# Fitting a minibinder to PTS sorbitol transporter subunit IIA

The binder covers a patch of hydrophobic strand residues bordered by loops and helices, several bearing acidic side chains. This surface belongs to PTS sorbitol transporter subunit IIA from an unclassified Lactobacillus.

Target sequence: MEFKTKITRIGSDALKAEDQMIVLFGTAVTDEIAEVSLGQEFIDPSTQKKFTIEAGDSILIGSKKYLVNYVGRMTQENMRSIGHVNLIFNTTDNHLASAVYLDGEMDPADISLGTIITYAKS

Starting 72-residue binder: NEEEEKELIKKLRKILEKVLKYAEENGVPDEKLEQMREVFDEVVANIDEFSKKKAKVRLWDNLMEVLGLPIQ

Folding the sequences together gives this model.
Amino acid sequence: MEFKTKITRIGSDALKAEDQMIVLFGTAVTDEIAEVSLGQEFIDPSTQKKFTIEAGDSILIGSKKYLVNYVGRMTQENMRSIGHVNLIFNTTDNHLASAVYLDGEMDPADISLGTIITYAKS
Amino acid sequence: NEEEEKELIKKLRKILEKVLKYAEENGVPDEKLEQMREVFDEVVANIDEFSKKKAKVRLWDNLMEVLGLPIQ
């Protein structure tokens, strides 16, 4: 089972290559968080409460595929409730509770309004 | 730089105090309130290693972990 979201908002400070981190929310947030985050919306909203993810799965940003190395313990709950996850690239040394750790570099050019993010089972 | 770091710390401290007041009014134990202050102090002590985004994310992540769900 796959889960797909679409990028609906891009904060003015959300896409900096040096951060190697993408912060996603599916709900309204404070201005402070909105500045550093992206909005995402499940293409099929009925699937959100069924969201799952574990190490060995993949995430596609557009067509670019990343292997999931580690999943923080709050990730599934926060994705199911408020569409929140931190995507962390190229490192595992910052173990955030609501995060997915991926095996490659993030490129800000890969992300625009309307970009599809696919959360795919292995 | 030093001026940008001062402004970031000031802004984050205001947010922390609002969150702590909300949490205290809703019966969050002193031990968890203390944990939130300790994470804030860690971020401040290492502020030169944090971007503004990473500092906000670290504090938000700890808030959700301590309180179980995002605050409105």

All structures and binding effects here are computed, and none is measured. Each mutant is made from the best design so far, called the parent.

## Asp61Ile

What happens when the binder carries Asp61Ile in helix 3? Predicted binding deteriorates. Asp61 rests against the target's Leu96 and Ala97 and hydrogen-bonds to the backbone of Ala97 and Ser98. An isoleucine side chain cannot form those bonds, which may be why the mutant has no reliable placement.

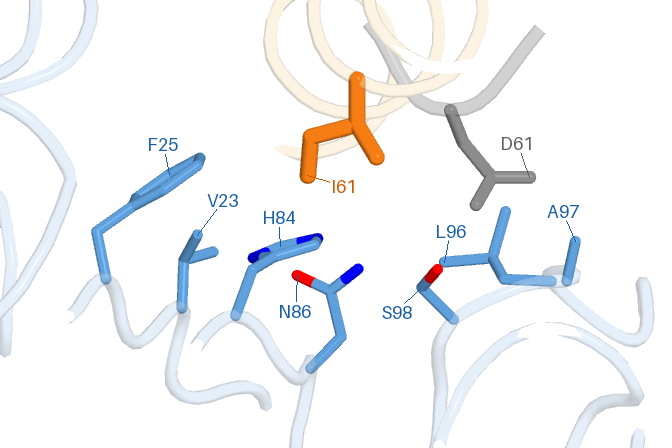
Asp61Ile, with the old side chain gray, the new one orange, and target residues including Leu96, Ala97 and Ser98 blue. Here and below, any dashes link polar atoms that lie close in one sampled model; the discussion ignores those that don't recur across predictions.

## Glu65Pro

How does Glu65Pro affect the binder? It is predicted to underperform the parent. Glu65 forms a salt bridge with target Arg73, while proline has no charge and may distort helix 3. The mutant's docking is too uncertain to separate these explanations.

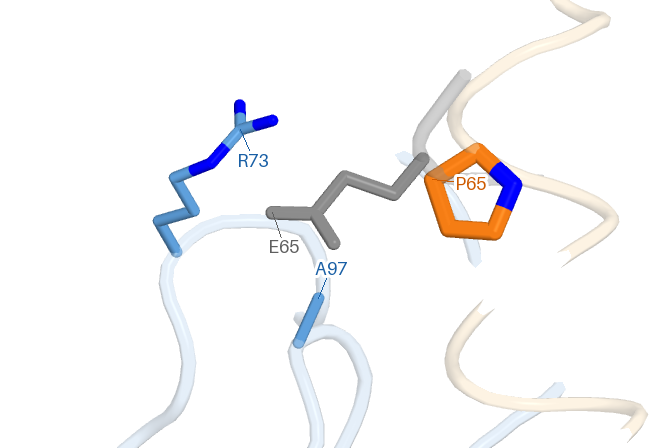
Glu65Pro, overlaid on the parent, near target Arg73 and Ala97.

## Asp61Trp

Which binds more tightly, the Asp61Trp mutant or the parent? The parent, by prediction. No dependable complex emerges, plausibly because the bulky indole cannot reproduce aspartate's hydrogen bonds to the target loop.

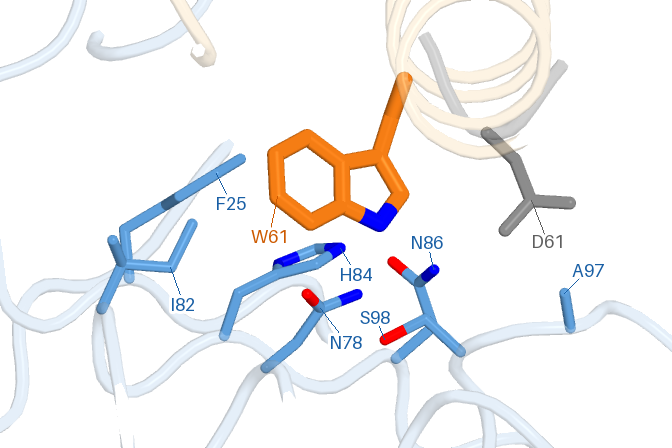
Asp61Trp among target Phe25, His84, Ala97 and Ser98.

## Lys54Pro

What does Lys54Pro do to binding? It is expected to weaken it. Lys54, early in helix 3, lies against target Asp19 and Met21. Proline may sacrifice those contacts or disturb the backbone, though the mutant's position is unresolved.

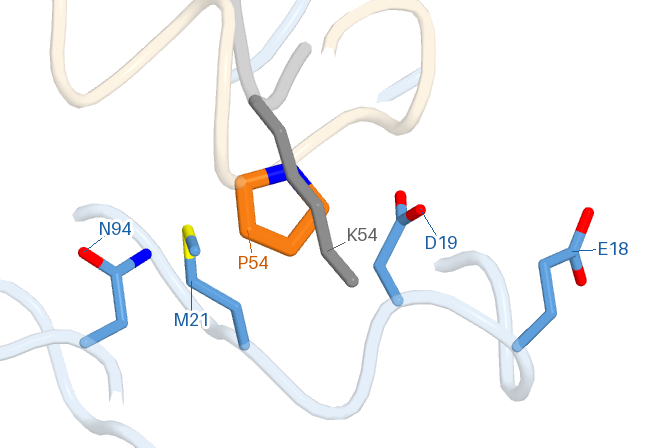
Lys54Pro, overlaid on the parent, beside target Asp19 and Met21.

## Asp61Arg and Glu65Gln

How do Asp61Arg and Glu65Gln fare together? They are predicted to underperform the parent. Arginine reverses the charge facing the target's Ala97 loop, and glutamine cannot form a salt bridge with target Arg73. Either could explain why no convincing complex appears.

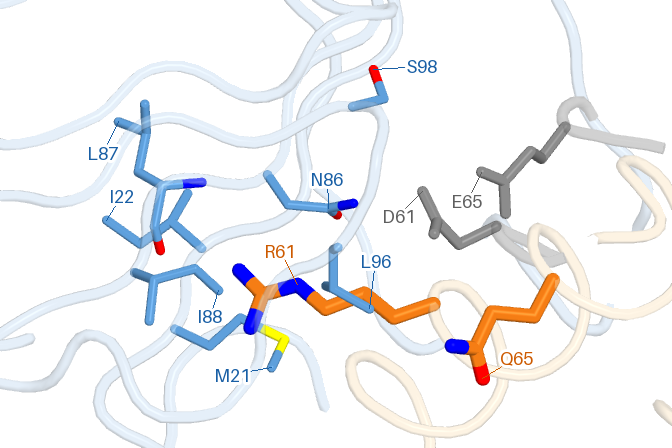
Asp61Arg and Glu65Gln, overlaid on the parent, with target Asn86, Leu96 and Ser98.

## Lys52Ser, Lys54Arg, Val57Asp and Asp61Tyr

Which holds the target better, the parent or a mutant with Lys52Ser, Lys54Arg, Val57Asp and Asp61Tyr? The prediction favors the parent. These helix 3 substitutions remove the lysine paired with target Glu35, replace Asp61, and put a charge where Val57 meets the target's hydrophobic Met21 and Val23. The docking is uncertain, and no single substitution can be blamed.

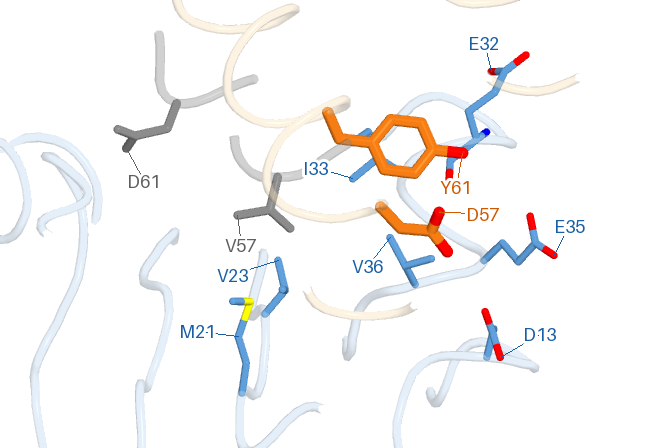
Asp61Tyr and Val57Asp, overlaid on the parent, with target Met21, Val23 and Ile33.

## Lys14Asn and Lys53Met

What happens with Lys14Asn and Lys53Met? Predicted binding improves, and this mutant becomes the parent. In helix 3, Lys53 forms a salt bridge with target Asp19 and hydrogen-bonds to the backbone of Ala14 and Met21. Methionine gives up those bonds but nestles among the same residues, Val23 and Val36, while binder Val57 gains contact with target Leu96.

This largely nonpolar pocket plausibly prefers an uncharged chain. Position 14, in helix 1, makes no lasting contact before or after, so Met53 is the likelier cause, although it is not tested alone.

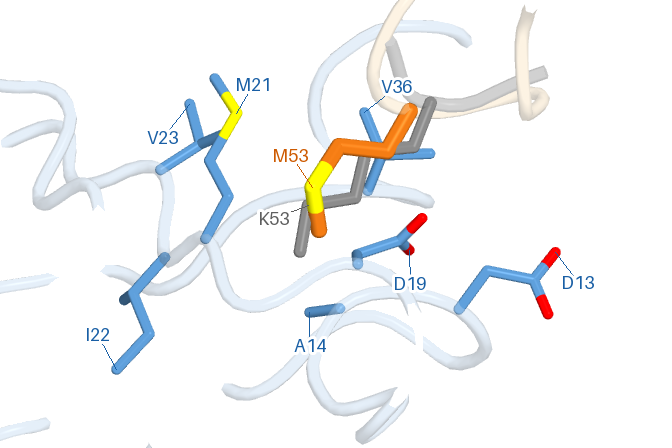
Lys53Met among target Ala14, Asp19, Met21, Val23 and Val36.

## Asn62Lys

How does Asn62Lys, in helix 3, compare with the parent? It is predicted to outperform it by a wide margin and is carried forward. Asn62 has no steady partner, and lysine only grazes target His95, so local contacts hardly explain the gain.

Elsewhere, binder Val57 loses target Leu96, but helix 1 engages: Lys11 forms a salt bridge with target Glu35, Asn14 hydrogen-bonds to target Glu32, and Ile15 meets target Ile33. Added positive charge may suit this acidic target, or the binder may settle differently.

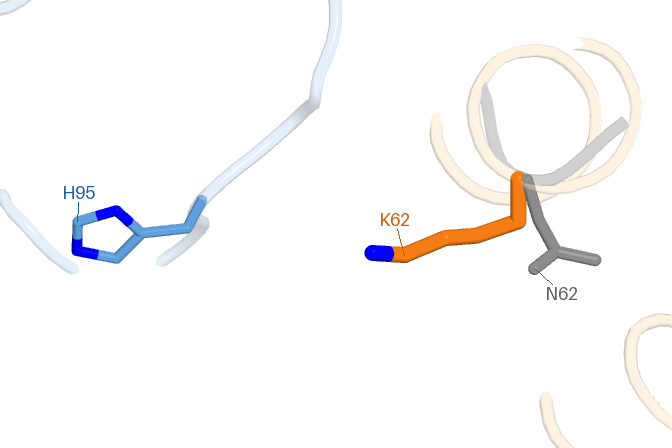
Asn62Lys beside target His95.

## Lys18Val

Which binds more tightly, the Lys18Val mutant or the parent? Neither; their predictions look equivalent, and the parent stays. Valine keeps this helix 1 position against target Thr30 but loses the salt bridge to Glu32, suggesting that this bridge alone is dispensable.

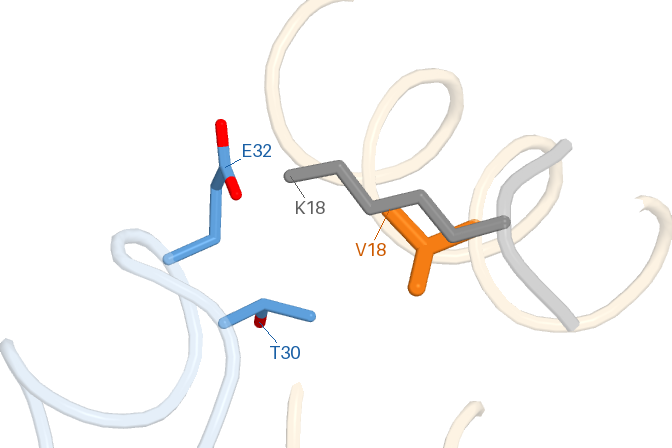
Lys18Val beside target Thr30 and Glu32.

## Lys18Tyr, Met53Ile, Val57Thr and Asp61Tyr

What follows from combining Lys18Tyr, Met53Ile, Val57Thr and Asp61Tyr? Predicted binding deteriorates sharply. The mutant cannot be placed with confidence. Losing Asp61 is a reasonable suspect, but branched Ile53 and polar Thr57 could also fit poorly against target Met21 and Val23.

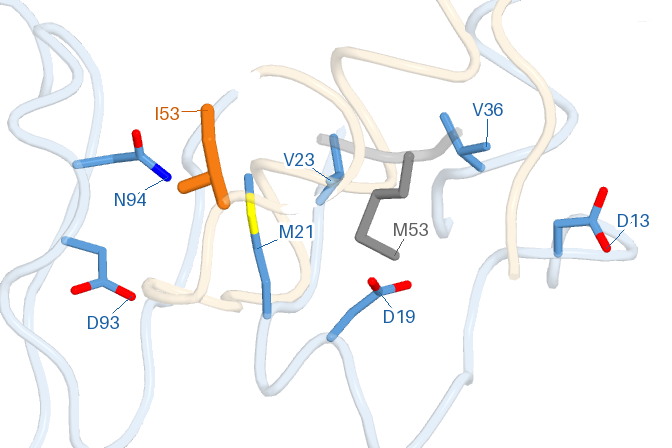
Met53Ile, overlaid on the parent, near target Met21, Val23 and Val36.

## Asp61Asn

How does Asp61Asn affect the binder? It is predicted to fall far below the parent, with no trustworthy bound arrangement. Asparagine is nearly aspartate's size, but is neutral and swaps an acceptor oxygen for a donor group. The target backbone at Ala97 and Ser98 therefore seems to need the carboxylate itself, which fits every replacement tried here.

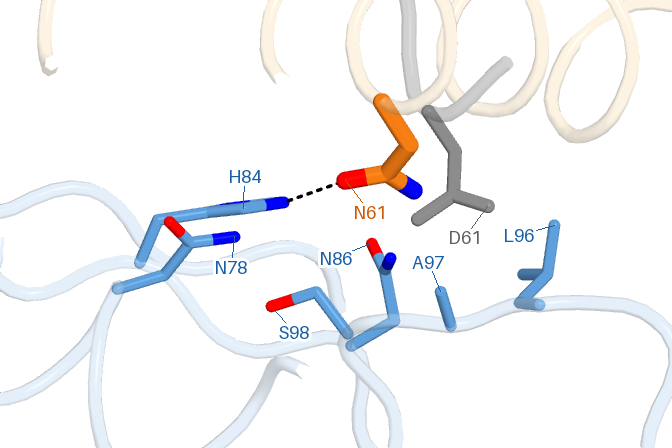
Asp61Asn near target Leu96, Ala97 and Ser98.

## Lys56Leu

Which binds more tightly, the Lys56Leu mutant or the parent? The mutant is predicted to, and it becomes the parent. Lys56, in helix 3, forms a salt bridge with target Glu35, hydrogen-bonds to the backbone of Glu32 and touches Val36. Leucine keeps only Val36, while binder Lys52 picks up both Glu35 and Val36. A nonpolar chain may suit this spot when a neighbor can supply the charge.

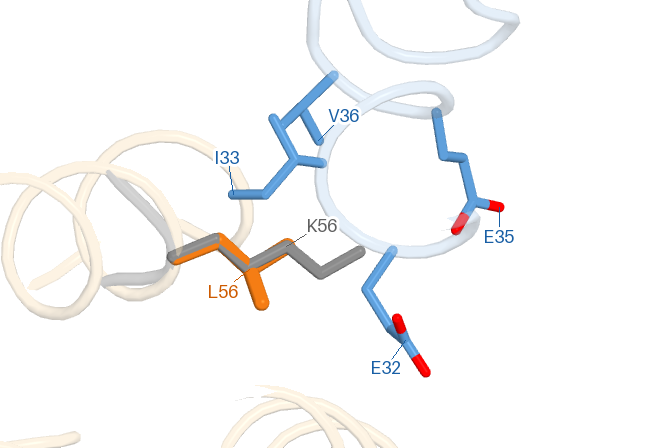
Lys56Leu among target Glu32, Ile33, Glu35 and Val36.

## Lys10Gln and Trp60Tyr

What happens with Lys10Gln and Trp60Tyr? Predicted binding stays about level, so the parent is retained. Position 10, in helix 1, has no stable target contact either way. In helix 3, tyrosine lies against target Phe25 and Ile33 as tryptophan does, so either aromatic side chain appears adequate.

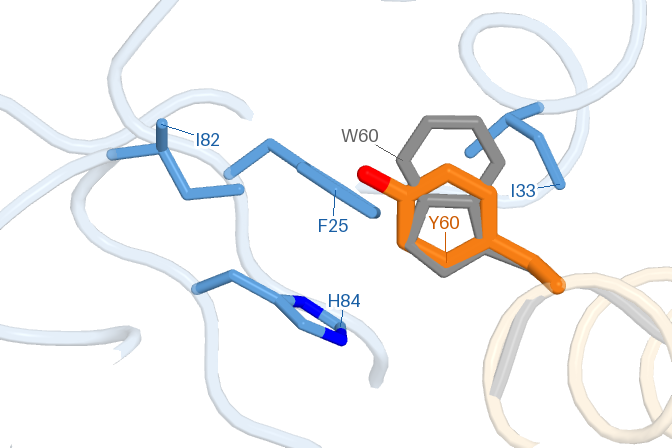
Trp60Tyr near target Phe25 and Ile33.

## Ile15Arg

How does Ile15Arg measure up to the parent? It is predicted to do far worse. Ile15 sits against target Glu32 and Ile33, whereas arginine merely brushes Thr30 and Glu32. Although binder Leu56 gains a contact, Lys11, Asn14 and Lys18 lose their polar links to target Glu35 and Glu32. A hydrophobic residue here probably seats helix 1.

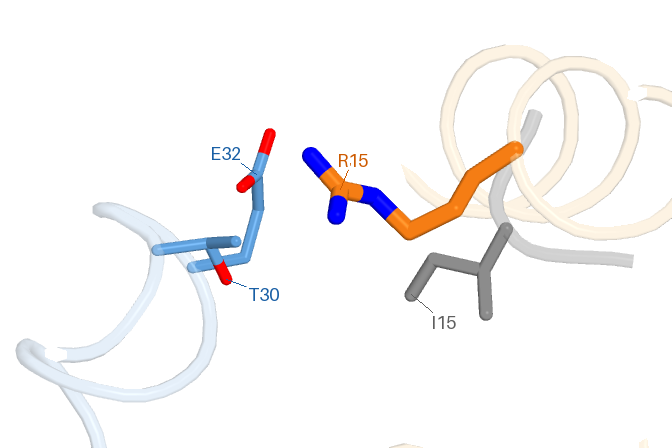
Ile15Arg near target Thr30 and Glu32, with the parent overlaid on the mutant.

## Lys54Gln

Which binds better, the Lys54Gln mutant or the parent? They are computed to be about equal, and the parent stays. Lys54 leans on target Asp19 and hydrogen-bonds to its backbone, while glutamine scarcely reaches it. That contact seems to matter little, so proline's earlier penalty may reflect backbone strain.

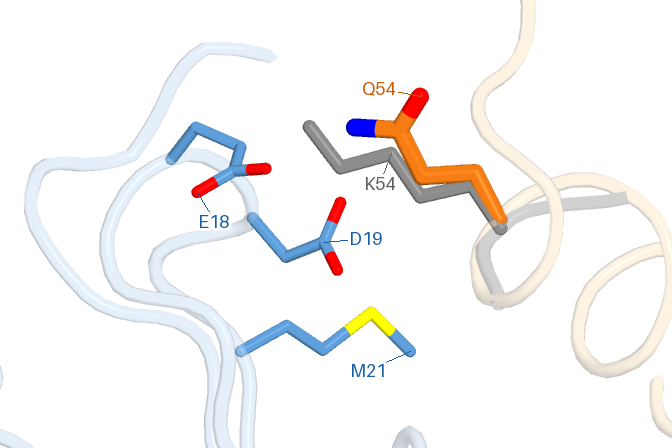
Lys54Gln beside target Glu18, Asp19 and Met21.

## Ile15Leu

What does Ile15Leu do to binding? The prediction is essentially unchanged, and the parent remains. Leucine keeps target Ile33 and trades Glu32 for Thr30. Binder Asn14 loses its hydrogen bond to target Glu32, which binder Leu56 now touches. Position 15 apparently tolerates another hydrophobic shape.

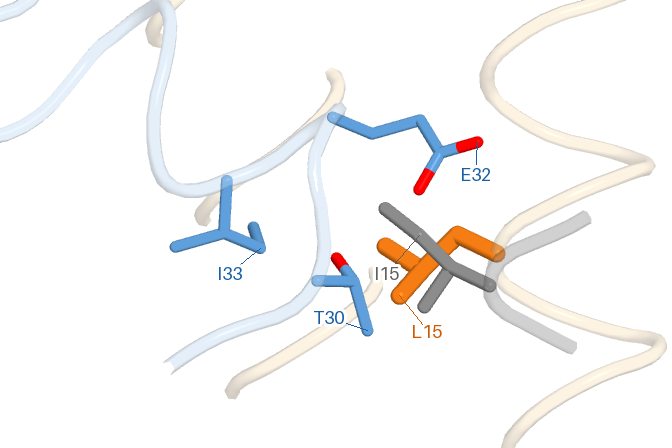
Ile15Leu near target Thr30, Glu32 and Ile33.

## Asn14Arg, Lys52Arg, Glu65Asp and Ile71Pro

How does the binder fare with Asn14Arg, Lys52Arg, Glu65Asp and Ile71Pro? It is predicted to underperform the parent badly. Arg14 gains a salt bridge to target Glu32, and Arg52 and Asp65 preserve the existing ones. Packing suffers, however: position 52 loses target Val36, position 65 loses target Met74 and Ala97, and loop position 71 loses its faint touch on target Ile82. Charge pairing may not make up for a looser fit, though the individual effects cannot be separated.

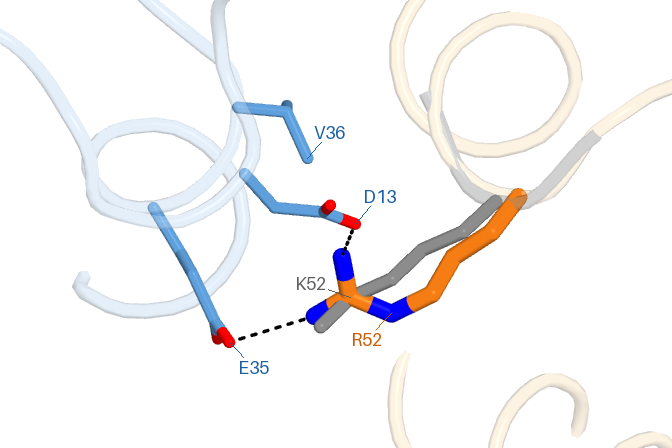
Lys52Arg near target Asp13, Glu35 and Val36.

## Glu5Lys, Ile15Leu, Trp60Tyr and Leu69Met

Which binds more tightly, the parent or a mutant with Glu5Lys, Ile15Leu, Trp60Tyr and Leu69Met? The mutant, by prediction, and all four substitutions are kept. Leu15 meets target Thr30 and Ile33, Tyr60 retains target Phe25 and Ile33, and loop residue Met69 newly skims target Met74. Binder Met64 gains contact with target Met74 and Ser98, while Asn14 exchanges its hydrogen bond for simple contact and Glu65 keeps only its salt bridge to target Arg73, losing the packing there.

Position 5, in helix 1, makes no steady contact but might help through charge. Since the mutants carrying Ile15Leu or Trp60Tyr look level, the gain may come from the other substitutions or from the combination.

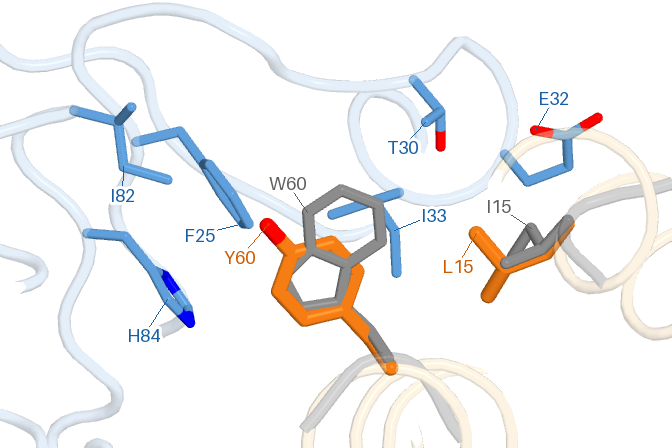
Trp60Tyr and Ile15Leu with target Phe25, Thr30, Glu32 and Ile33.

## What this target wants

This last mutant is the best overall and is predicted to bind far better than the start. It carries Glu5Lys, Lys14Asn, Ile15Leu, Lys53Met, Lys56Leu, Trp60Tyr, Asn62Lys and Leu69Met.

Its sequence: NEEEKKELIKKLRNLLEKVLKYAEENGVPDEKLEQMREVFDEVVANIDEFSKMKALVRLYDKLMEVLGMPIQ

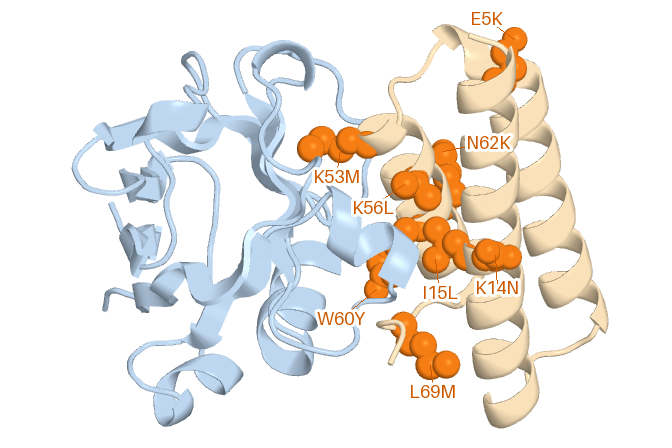
The whole complex, with the target pale blue, the binder pale orange, and side chains that differ from the start as orange spheres.

The predictions favor an interface carried by helix 3, with Asp61 against the backbone of target Ala97 and Ser98. Nonpolar Met53, Leu56 and Val57, with an aromatic residue at 60, cover the target's Met21, Val23, Phe25, Ile33 and Val36. Helix 1 adds isoleucine or leucine at 15.

Around this core, the favored designs pair Lys11 and Lys52 with target acids, pair Glu65 with target Arg73, and carry lysine at 62, whose benefit remains unexplained. Valine at 18 and glutamine at 54 appear tolerated. The predictions argue against replacing Asp61, even with asparagine, putting proline in helix 3, or placing arginine at 15, and they caution against keeping salt bridges at the expense of close packing.